# Fitting an antibody to a bacterial nucleotidyltransferase domain

The surface this antibody covers is built from helices and a loop that runs between them. It mixes acidic and basic side chains with exposed hydrophobic ones, including a proline in the loop and a neighbouring tryptophan and leucine. The target is a bacterial nucleotidyltransferase domain-containing protein, and the binder is an Fv, a pair of heavy and light variable domains.

Target sequence: MNWKLFRPRRSAPRGRRSIPDRKPDSEKQMVSEDKINEAVRRIVEGFHPVRVILFGSHARGTADEMSDVDLLILHPLDGSMTRRQLTTAMDNALYGLSLPRDIVVMTPEEFESERDIPGTVARPAWLQGKVLYDCAA

Starting antibody: VH: EVQLQQSGGELAKPGASVKMSCKSSGYTFTDYEMHWAKQAAGAGLEWIGYILPLKDKIAYNAAFKGKATLAADKSSSTAYMAAAALTSEDSAVYYCARLSDDGLDYWGQGTTLTVSS VL: DVLMTQAPLTLPVSLGDQASISCRSSQALVTSKGISALEWYLQKPGQSPALLIYKVSNRFSGVPDRFSGSGSGTDFTLKISRVEAEDLGVYYCFQAQKKPLTFGGGTKLEIK

This is the structural model for those sequences.
């Protein structure tokens, strides 16, 4: 599955992708790309992060039906919210999506300093992650 | 099996340059940082820097900037370290080592550099 | 730079003794998520260094359970519960947290 970089719309929204009349059995094993794209949209539009990175088994192409979708969100922490409060707010924004997920929030500065350190979340996200949104793109 | 095979020992004159190699096998060369360390006779280990081919990234210990140059050849899975303007203080064993999430998990056998005075 | 200070510099033991090696860092080795990239290496005579312990307390594959690592912040310890002849050599701590990456000065484990 090739992930596309999300770009916020500046004009009328694109139409929804149509669903086939009958779904093959293989769809029951994988989290829908549409759900991941919708999660990214809600996070970007609701929180204006610096970057959204898909990592873990879904980024490597090794996900199974038990795998969470691992999202690393680069966002500043300016003192108005704690990391926990921001993470919870982002997770709440995904309510009703039926997406098994794990949301991790880091500042851009933490990401830059930790991506070189073995055993951190930032490192596999940097080495093997797929950038789904970047505010500078 | 992961293996790092380093080039043979070098004898050099002061002011010369040397280029040593570290050929890897048994893993995807480009996915891992290759680190280099120096160990002078009777001394401990000193970190030189690394190269990460996947991201085209090189980092140096400031103490070795201008002395050491790191490179990689992806097609032969070989990392290189060159050292310039050699002095007797550059005489040491030089190691390459692969960095994984477990640390520097595989090391080359070392290349001995002797710079005549 | 993060200075790594080991003690003792030389540790004479009898086979079967417990050994304990200290490593102190000049700066705390912790990320926002509590990770400490603190590692221990053994260099046996005439050999390359070999990884023993990573992330303070995790034994690398094939390392006997008589080796244990502990510590946090700036203070770290390697223990060998019963020293065997194959354990002799120089032990280095190493931090991979902050550039430049730095080794301790080494502790030579030797027979009395």
């Amino acid at each position: 599955m090739n992930w596309k970089l999300f770009r916020p719309r500046r004009s009328a929204p694109r139409g929804r992708r149509s669903i086939p009349d009958r779904k093959p059995d293989s769809e029951k094993q994988m989290v829908s790309e549409d759900k991941i794209n919708e999660a990214v949209r809600r996070i970007v539009e609701g929180f204006h992060p610096v970057r959204v990175i898909l990592f873990g088994s879904h980024a490597r192409g090794t996900a199974d039906e038990m795998s969470d979708v691992d999202l690393l969100i680069l966002h500043p922490l300016d003192g108005s919210m704690t990391r926990r409060q921001l993470t919870t707010a982002m997770d709440n924004a995904l309510y009703g999506l039926s997406l098994p997920r794990d949301i991790v929030v880091m500042t851009p500065e933490e990401f830059e300093s930790e991506r070189d350190i073995p055993g951190t979340v930032a490192r596999p996200a940097w080495l093997q992650g797929k950038v789904l949104y970047d505010c500078a793109a | 099996e992961v293996q790092l095979q380093q080039s043979g020992g070098e004898l050099a004159k002061p002011g010369a340059s040397v280029k040593m190699s570290c050929k890897s096998s048994g893993y995807t060369f480009t996915d891992y940082e290759m680190h280099w360390a120096k160990q002078a006779a009777g001394a401990g280990l000193e970190w030189i820097g690394y190269i990460l081919p996947l991201k085209d990234k090189i980092a140096y210990n400031a103490a070795f900037k201008g002395k050491a140059t790191l490179a990689a050849d992806k097609s032969s899975s070989t990392a290189y370290m060159a050292a310039a303007a050699l002095t007797s203080e550059d005489s040491a064993v030089y190691y390459c080592a692969r960095l994984s999430d477990d640390g520097l998990d595989y090391w080359g056998q070392g290349t001995t550099l002797t710079v005549s005075s | 730079d993060v200075l790594m200070t080991q003690a003792p510099l030389t540790l004479p033991v009898s086979l079967g003794d417990q050994a304990s090696i200290s490593c102190r860092s000049s700066q705390a080795l912790v990320t926002s998520k509590g990770i400490s990239a603190l590692e221990w290496y053994l260099q046996k005579p005439g050999q390359s260094p070999a990884l023993l312990i990573y992330k303070v307390s995790n034994r690398f594959s094939g390392v006997p359970d008589r080796f244990s690592g502990s510590g946090s912040g700036t203070d770290f310890t390697l223990k060998i519960s019963r020293v065997e002849a194959e354990d002799l050599g120089v032990y280095y701590c190493f931090q991979a947290q902050k550039k430049p990456l730095t080794f301790g000065g080494g502790t030579k484990l030797e027979i009395k």

All structures and binding effects here are model predictions, and experiments might show something different. Antibody residues carry H: for the heavy chain or L: for the light chain, and target residues have no prefix. Numbering is sequential along each chain. Each mutant is compared with the parent, the best design up to that point.

## CDR-H2 and the light-chain loops

The first mutant combines H:L52R with L:T31G, and its predicted binding is weaker. In the parent, H:L52 of CDR-H2 lies against the W126 ring, while L:T31 of CDR-L1 rests on E114. The mutant has no reliable pose, so its contacts cannot be read. Arginine brings a charge to a hydrophobic contact and glycine removes a side chain altogether, and either could be responsible. The starting design remains the parent.

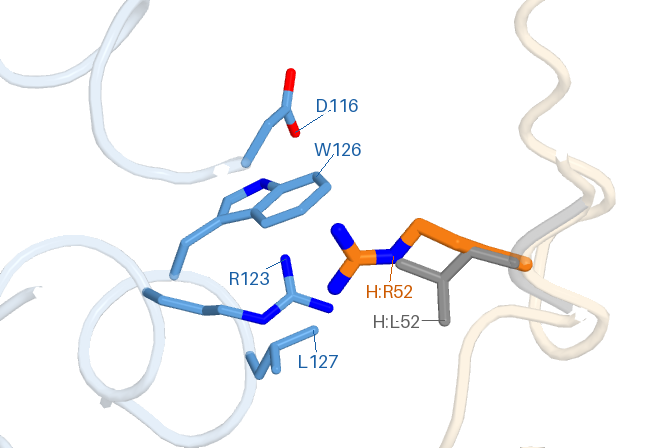
H:L52R overlaid on the parent's pose near D116, R123, W126 and L127, with the old side chain gray, the new one orange and target residues blue. Only one of the repeated predictions is pictured each time, with dashes for its possible hydrogen bonds; only those that persist from model to model count as bonds in the text.

H:L54W together with L:Q97M is predicted to diminish binding. H:L54 normally meets L127, leucine against leucine, and L:Q97 of CDR-L3 leans on I117. Tryptophan and methionine might seem good partners for such greasy residues, yet the model cannot place this mutant with confidence. Hydrophobic side chains must also fit, and tryptophan may be too bulky here.

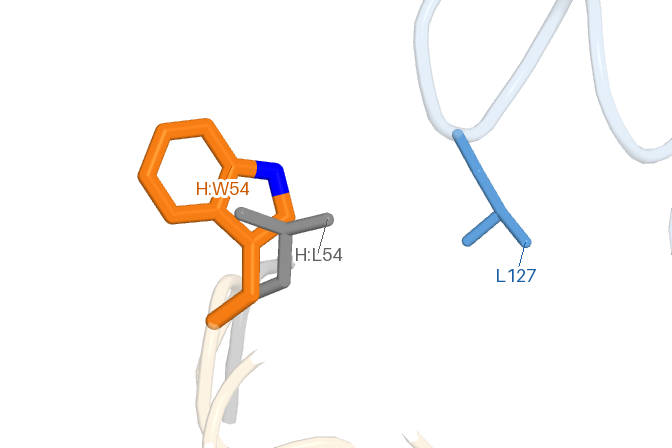
H:L54W beside L127, superimposed on the parent complex.

Pairing H:L54W with L:Q97N also gives a poorer predicted binder. Asparagine keeps the amide of the glutamine that touches I117 but has a shorter reach, and the pose is again uncertain. The tryptophan facing L127 is a natural suspect because both mutants share it, although L:Q97 may simply tolerate neither replacement. Neither pair is kept.

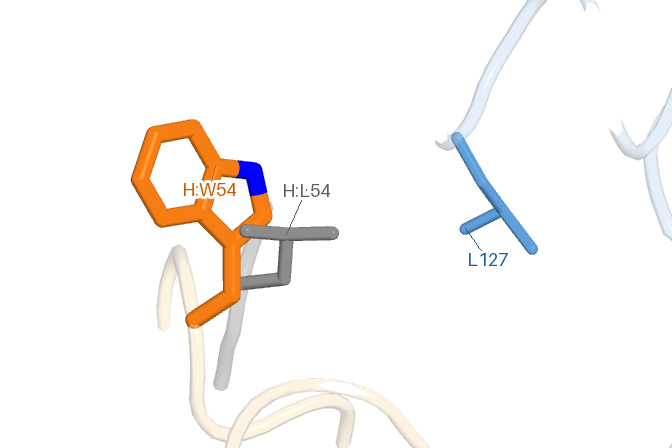
H:L54W from the mutant that also carries L:Q97N, laid onto the parent's pose next to L127.

## The target loop around P118 and its flanks

With H:D101Y alone, computed binding goes down. The original aspartate in CDR-H3 only grazes P118, G119 and R123. A tyrosine offers more surface for packing, but it gives up a negative charge near R123, and no dependable pose emerges to show how that trade plays out. The parent is unchanged.

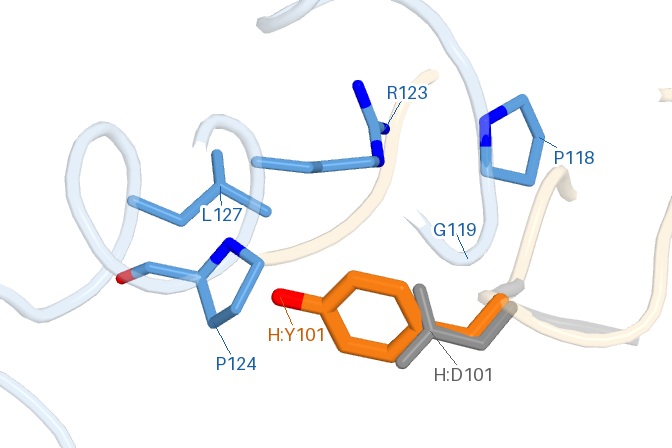
H:D101Y overlaid on the parent's pose among P118, G119, R123, P124 and L127.

The mutant with H:K55V and L:A96L ranks lower. H:K55 makes full use of a lysine, lying along W126 and L127 and hydrogen bonding to the W126 backbone. Valine has neither that length nor a side-chain donor. Meanwhile, the small L:A96 already touches P118, so leucine might crowd it. The binding mode is unresolved, leaving both explanations open, and the pair is dropped.

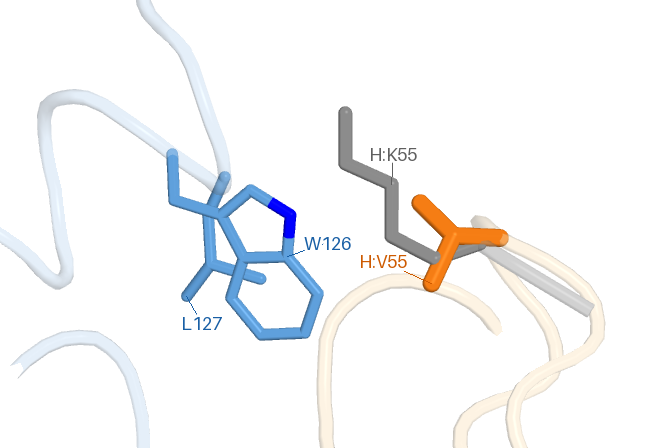
H:K55V near W126 and L127, superimposed on the parent complex.

L:E39D plus L:K99R weakens predicted binding. L:E39 of CDR-L1 has no consistent contact with the target, whereas L:K99 of CDR-L3 lies against D116 and forms a salt bridge with it. Both mutations preserve charge, yet the mutant finds no convincing pose. The contacts do not explain this, though side chains of the same charge can differ in reach and shape. Neither mutation is retained.

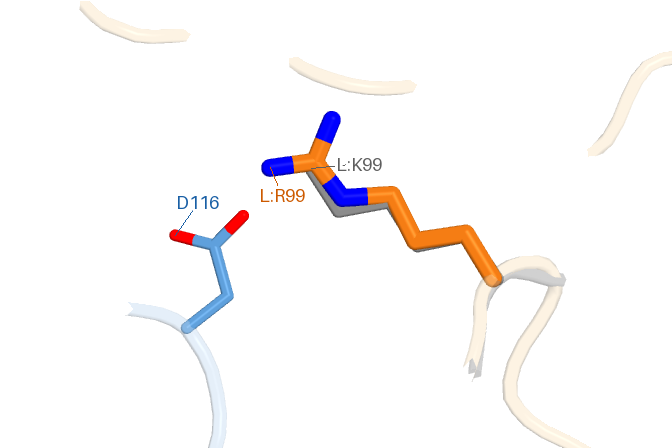
L:K99R next to D116, laid onto the parent's pose.

Combining H:D101Y with L:K33Q is predicted to boost binding. The tyrosine settles against G119, which aspartate only brushed. In CDR-L1, L:K33 sat close to the like-charged R83, and the neutral glutamine now lightly touches R83, V104, V105 and M106. Elsewhere, L:S32 gains contact with E110 and L:A37 with P118, while H:E33 and H:K57 are no longer close to the like charges of D116 and R115, respectively.

Because H:D101Y alone ranked lower, L:K33Q makes the difference in this background, plausibly by relieving repulsion from R83. Whether the tyrosine adds anything is unknown, since the glutamine is never tested without it. This double mutant becomes the parent.

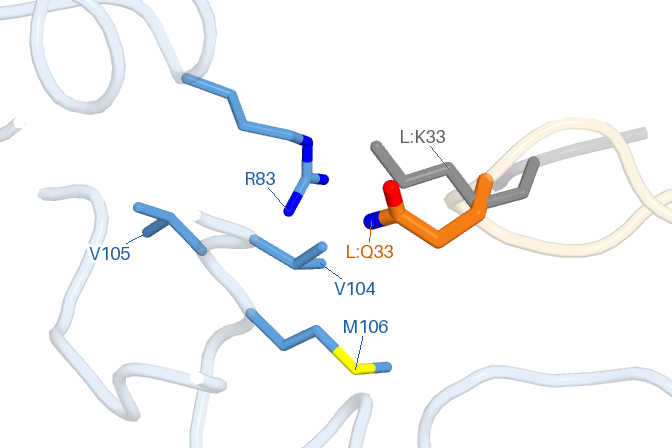
L:K33Q with target residues R83, V104, V105 and M106.

L:K55Y sends computed binding sharply down. This lysine, in CDR-L2, makes only glancing contact with G119, and the tyrosine mutant cannot be placed reliably. So faint a contact does not account for so large a loss. A rigid ring may lack room beside the target loop, or the positive charge may matter. The lysine stays.

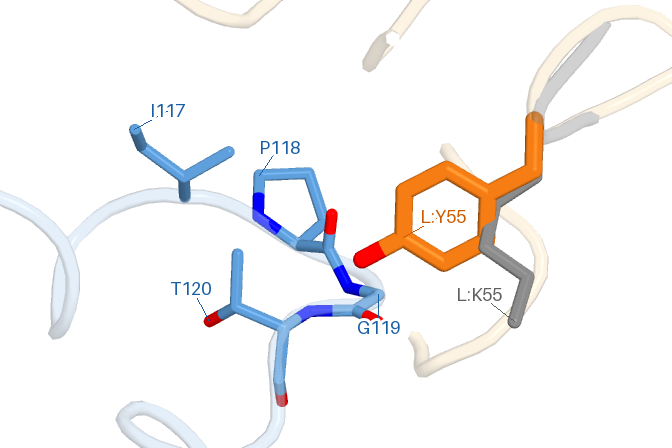
L:K55Y overlaid on the parent's pose beside I117, P118, G119 and T120.

## The heavy chain against W126, R123 and D116

H:K55I makes a far poorer predicted binder. In the current parent, H:K55 lies against W126 and L127, and with isoleucine the pose becomes uncertain. Like the valine tried earlier, isoleucine is uncharged and branches close to the backbone. This time the mutation stands alone, which suggests that the site needs lysine's long, flexible chain or its charged tip. It is not carried forward.

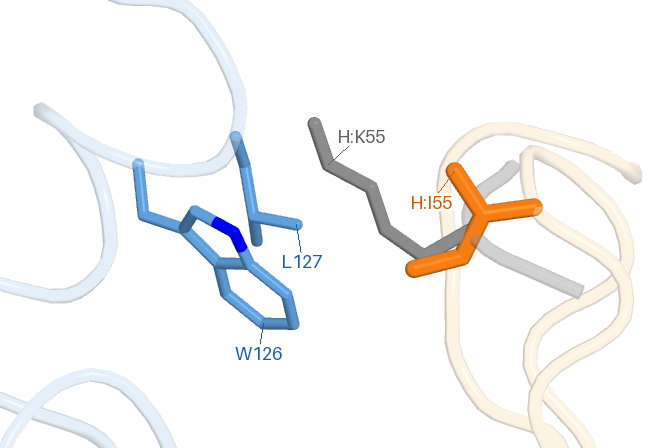
H:K55I superimposed on the parent complex at W126 and L127.

Predicted binding is also much weaker with H:L52P and H:L99I. The two leucines cover W126 and P118, respectively, and without them the model settles on no trustworthy arrangement. Proline could distort CDR-H2, while isoleucine shifts a branch point in CDR-H3 and could spoil the fit to P118. Their effects cannot be separated, and both leucines remain.

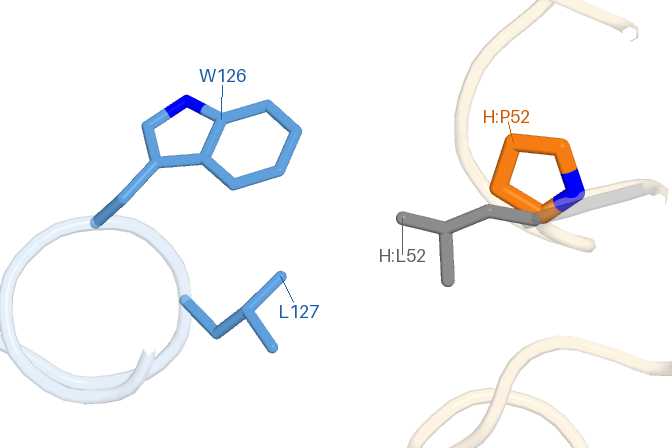
H:L52P near W126 and L127, laid onto the parent's pose.

With H:E33D and H:K57R, computed binding goes up. In CDR-H1, the shorter aspartate keeps the salt bridge to R123, though it loses glutamate's packing against that residue. In CDR-H2, arginine preserves the salt bridge to D116 and adds contact with W126, despite coming near the positive R115. H:Y50 also gains a hydrogen bond to D116, and L:T31 loses contact with I117.

Arginine's flat guanidinium group suits a site with both a carboxylate and an aromatic ring, which may explain the gain, but neither mutation is tested separately. Both pass into the new parent.

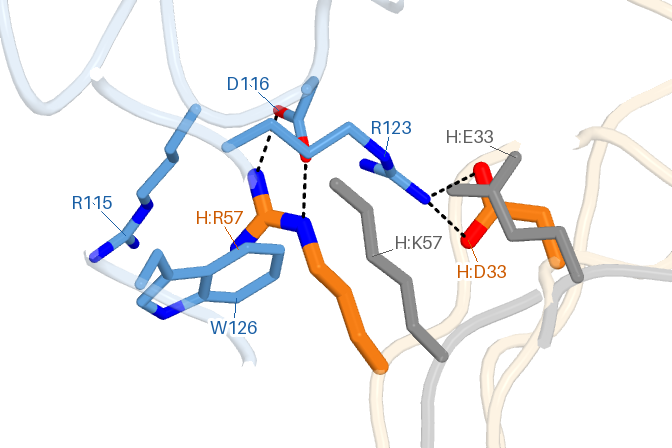
H:K57R and H:E33D with R115, D116, R123 and W126.

## CDR-L1, from E114 to P118

L:T31Y ranks far lower. The parent's threonine fits against E114, whereas the tyrosine mutant yields no credible pose. A large ring probably does not fit this space. Together with the earlier mutant containing glycine here, this is consistent with a preference for a compact side chain, and threonine is kept.

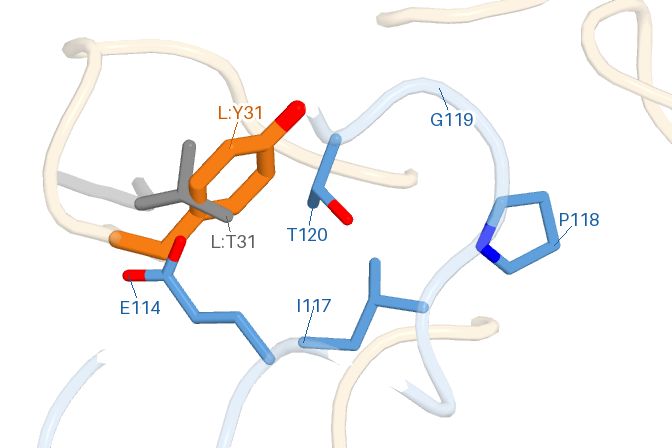
L:T31Y with E114, I117, P118, G119 and T120.

L:S32N is predicted to diminish binding greatly. Serine touches E110 and hydrogen bonds to E114 through both its backbone and its hydroxyl. Asparagine still touches E110 and gains a hydrogen bond to it, but the bonds to E114 disappear. The new bond seems a poor exchange for serine's close grip on E114, and the parent stands.

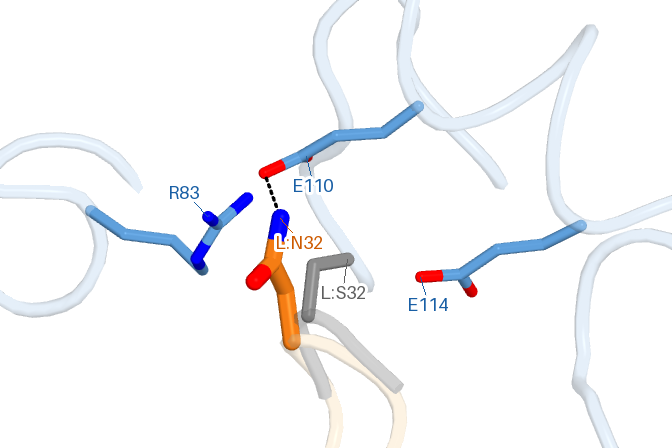
L:S32N near R83, E110 and E114, with the parent laid onto the mutant's pose.

For L:E39L, predicted binding is stronger. Glutamate only skims P118, and leucine has no lasting target contact, so the benefit appears to be indirect. The gains are in CDR-H3, where H:L99 now packs against R123 and the backbones of H:L99 and H:S100 hydrogen bond to it. The bond between H:Y50 and D116 is lost.

Removing a negative charge near the hydrophobic P118 may let the loops settle more favorably. The earlier mutant containing L:E39D kept that charge and ranked lower, which fits this idea, although it also carried L:K99R. L:E39L is carried forward.

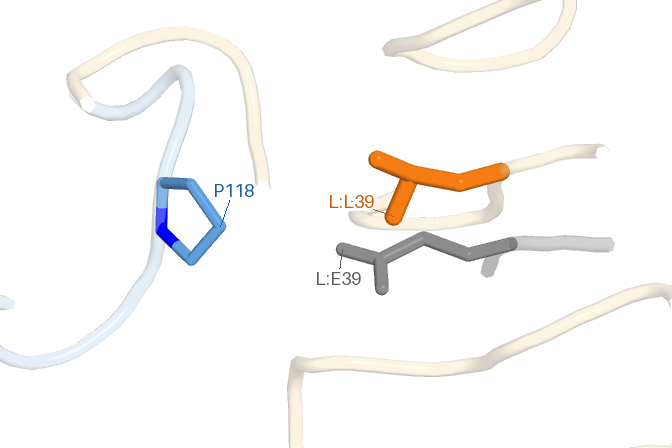
L:E39L beside P118.

## The resulting complex

The best design carries H:E33D, H:K57R, H:D101Y, L:K33Q and L:E39L. It ranks far higher than the starting antibody, and its interface is predicted with confidence.

Final antibody: VH: EVQLQQSGGELAKPGASVKMSCKSSGYTFTDYDMHWAKQAAGAGLEWIGYILPLKDRIAYNAAFKGKATLAADKSSSTAYMAAAALTSEDSAVYYCARLSYDGLDYWGQGTTLTVSS VL: DVLMTQAPLTLPVSLGDQASISCRSSQALVTSQGISALLWYLQKPGQSPALLIYKVSNRFSGVPDRFSGSGSGTDFTLKISRVEAEDLGVYYCFQAQKKPLTFGGGTKLEIK

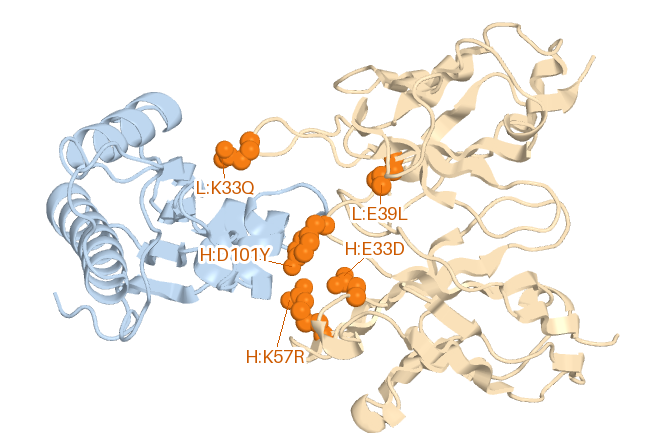
The whole final complex, with the target pale blue, the antibody pale orange and the side chains that differ from the start as orange spheres.

## What this surface asks of a binder

The predictions favor opposite charges at the centre of the site, with H:D33 paired to R123, and H:R57 and L:K99 paired to D116. W126 and L127 are covered by leucines at H:52 and H:54, and by the long H:K55, which also bonds to the W126 backbone. P118 sits against H:L99 and the small L:A96, while L:K55 and L:I35 meet G119 and T120.

In the final model, H:Y101 lies against R123, P124, L127 and Q128, hydrogen bonds to Q128 and pairs its backbone with that of G119. It is favored only in designs that also carry L:Q33, a neutral residue near R83 that ends up bonding to the V105 backbone. Along the rest of CDR-L1, the models prefer compact hydroxyl side chains at L:31 and L:32 to hold E114, and leucine over glutamate at L:39.

They disfavor a positive charge facing R83, aromatic bulk at L:31 or L:55, a short branched side chain at H:55 and asparagine at L:32. Replacing the leucines at H:52, H:54 or H:99 also looks unpromising, though that evidence comes only from double mutants.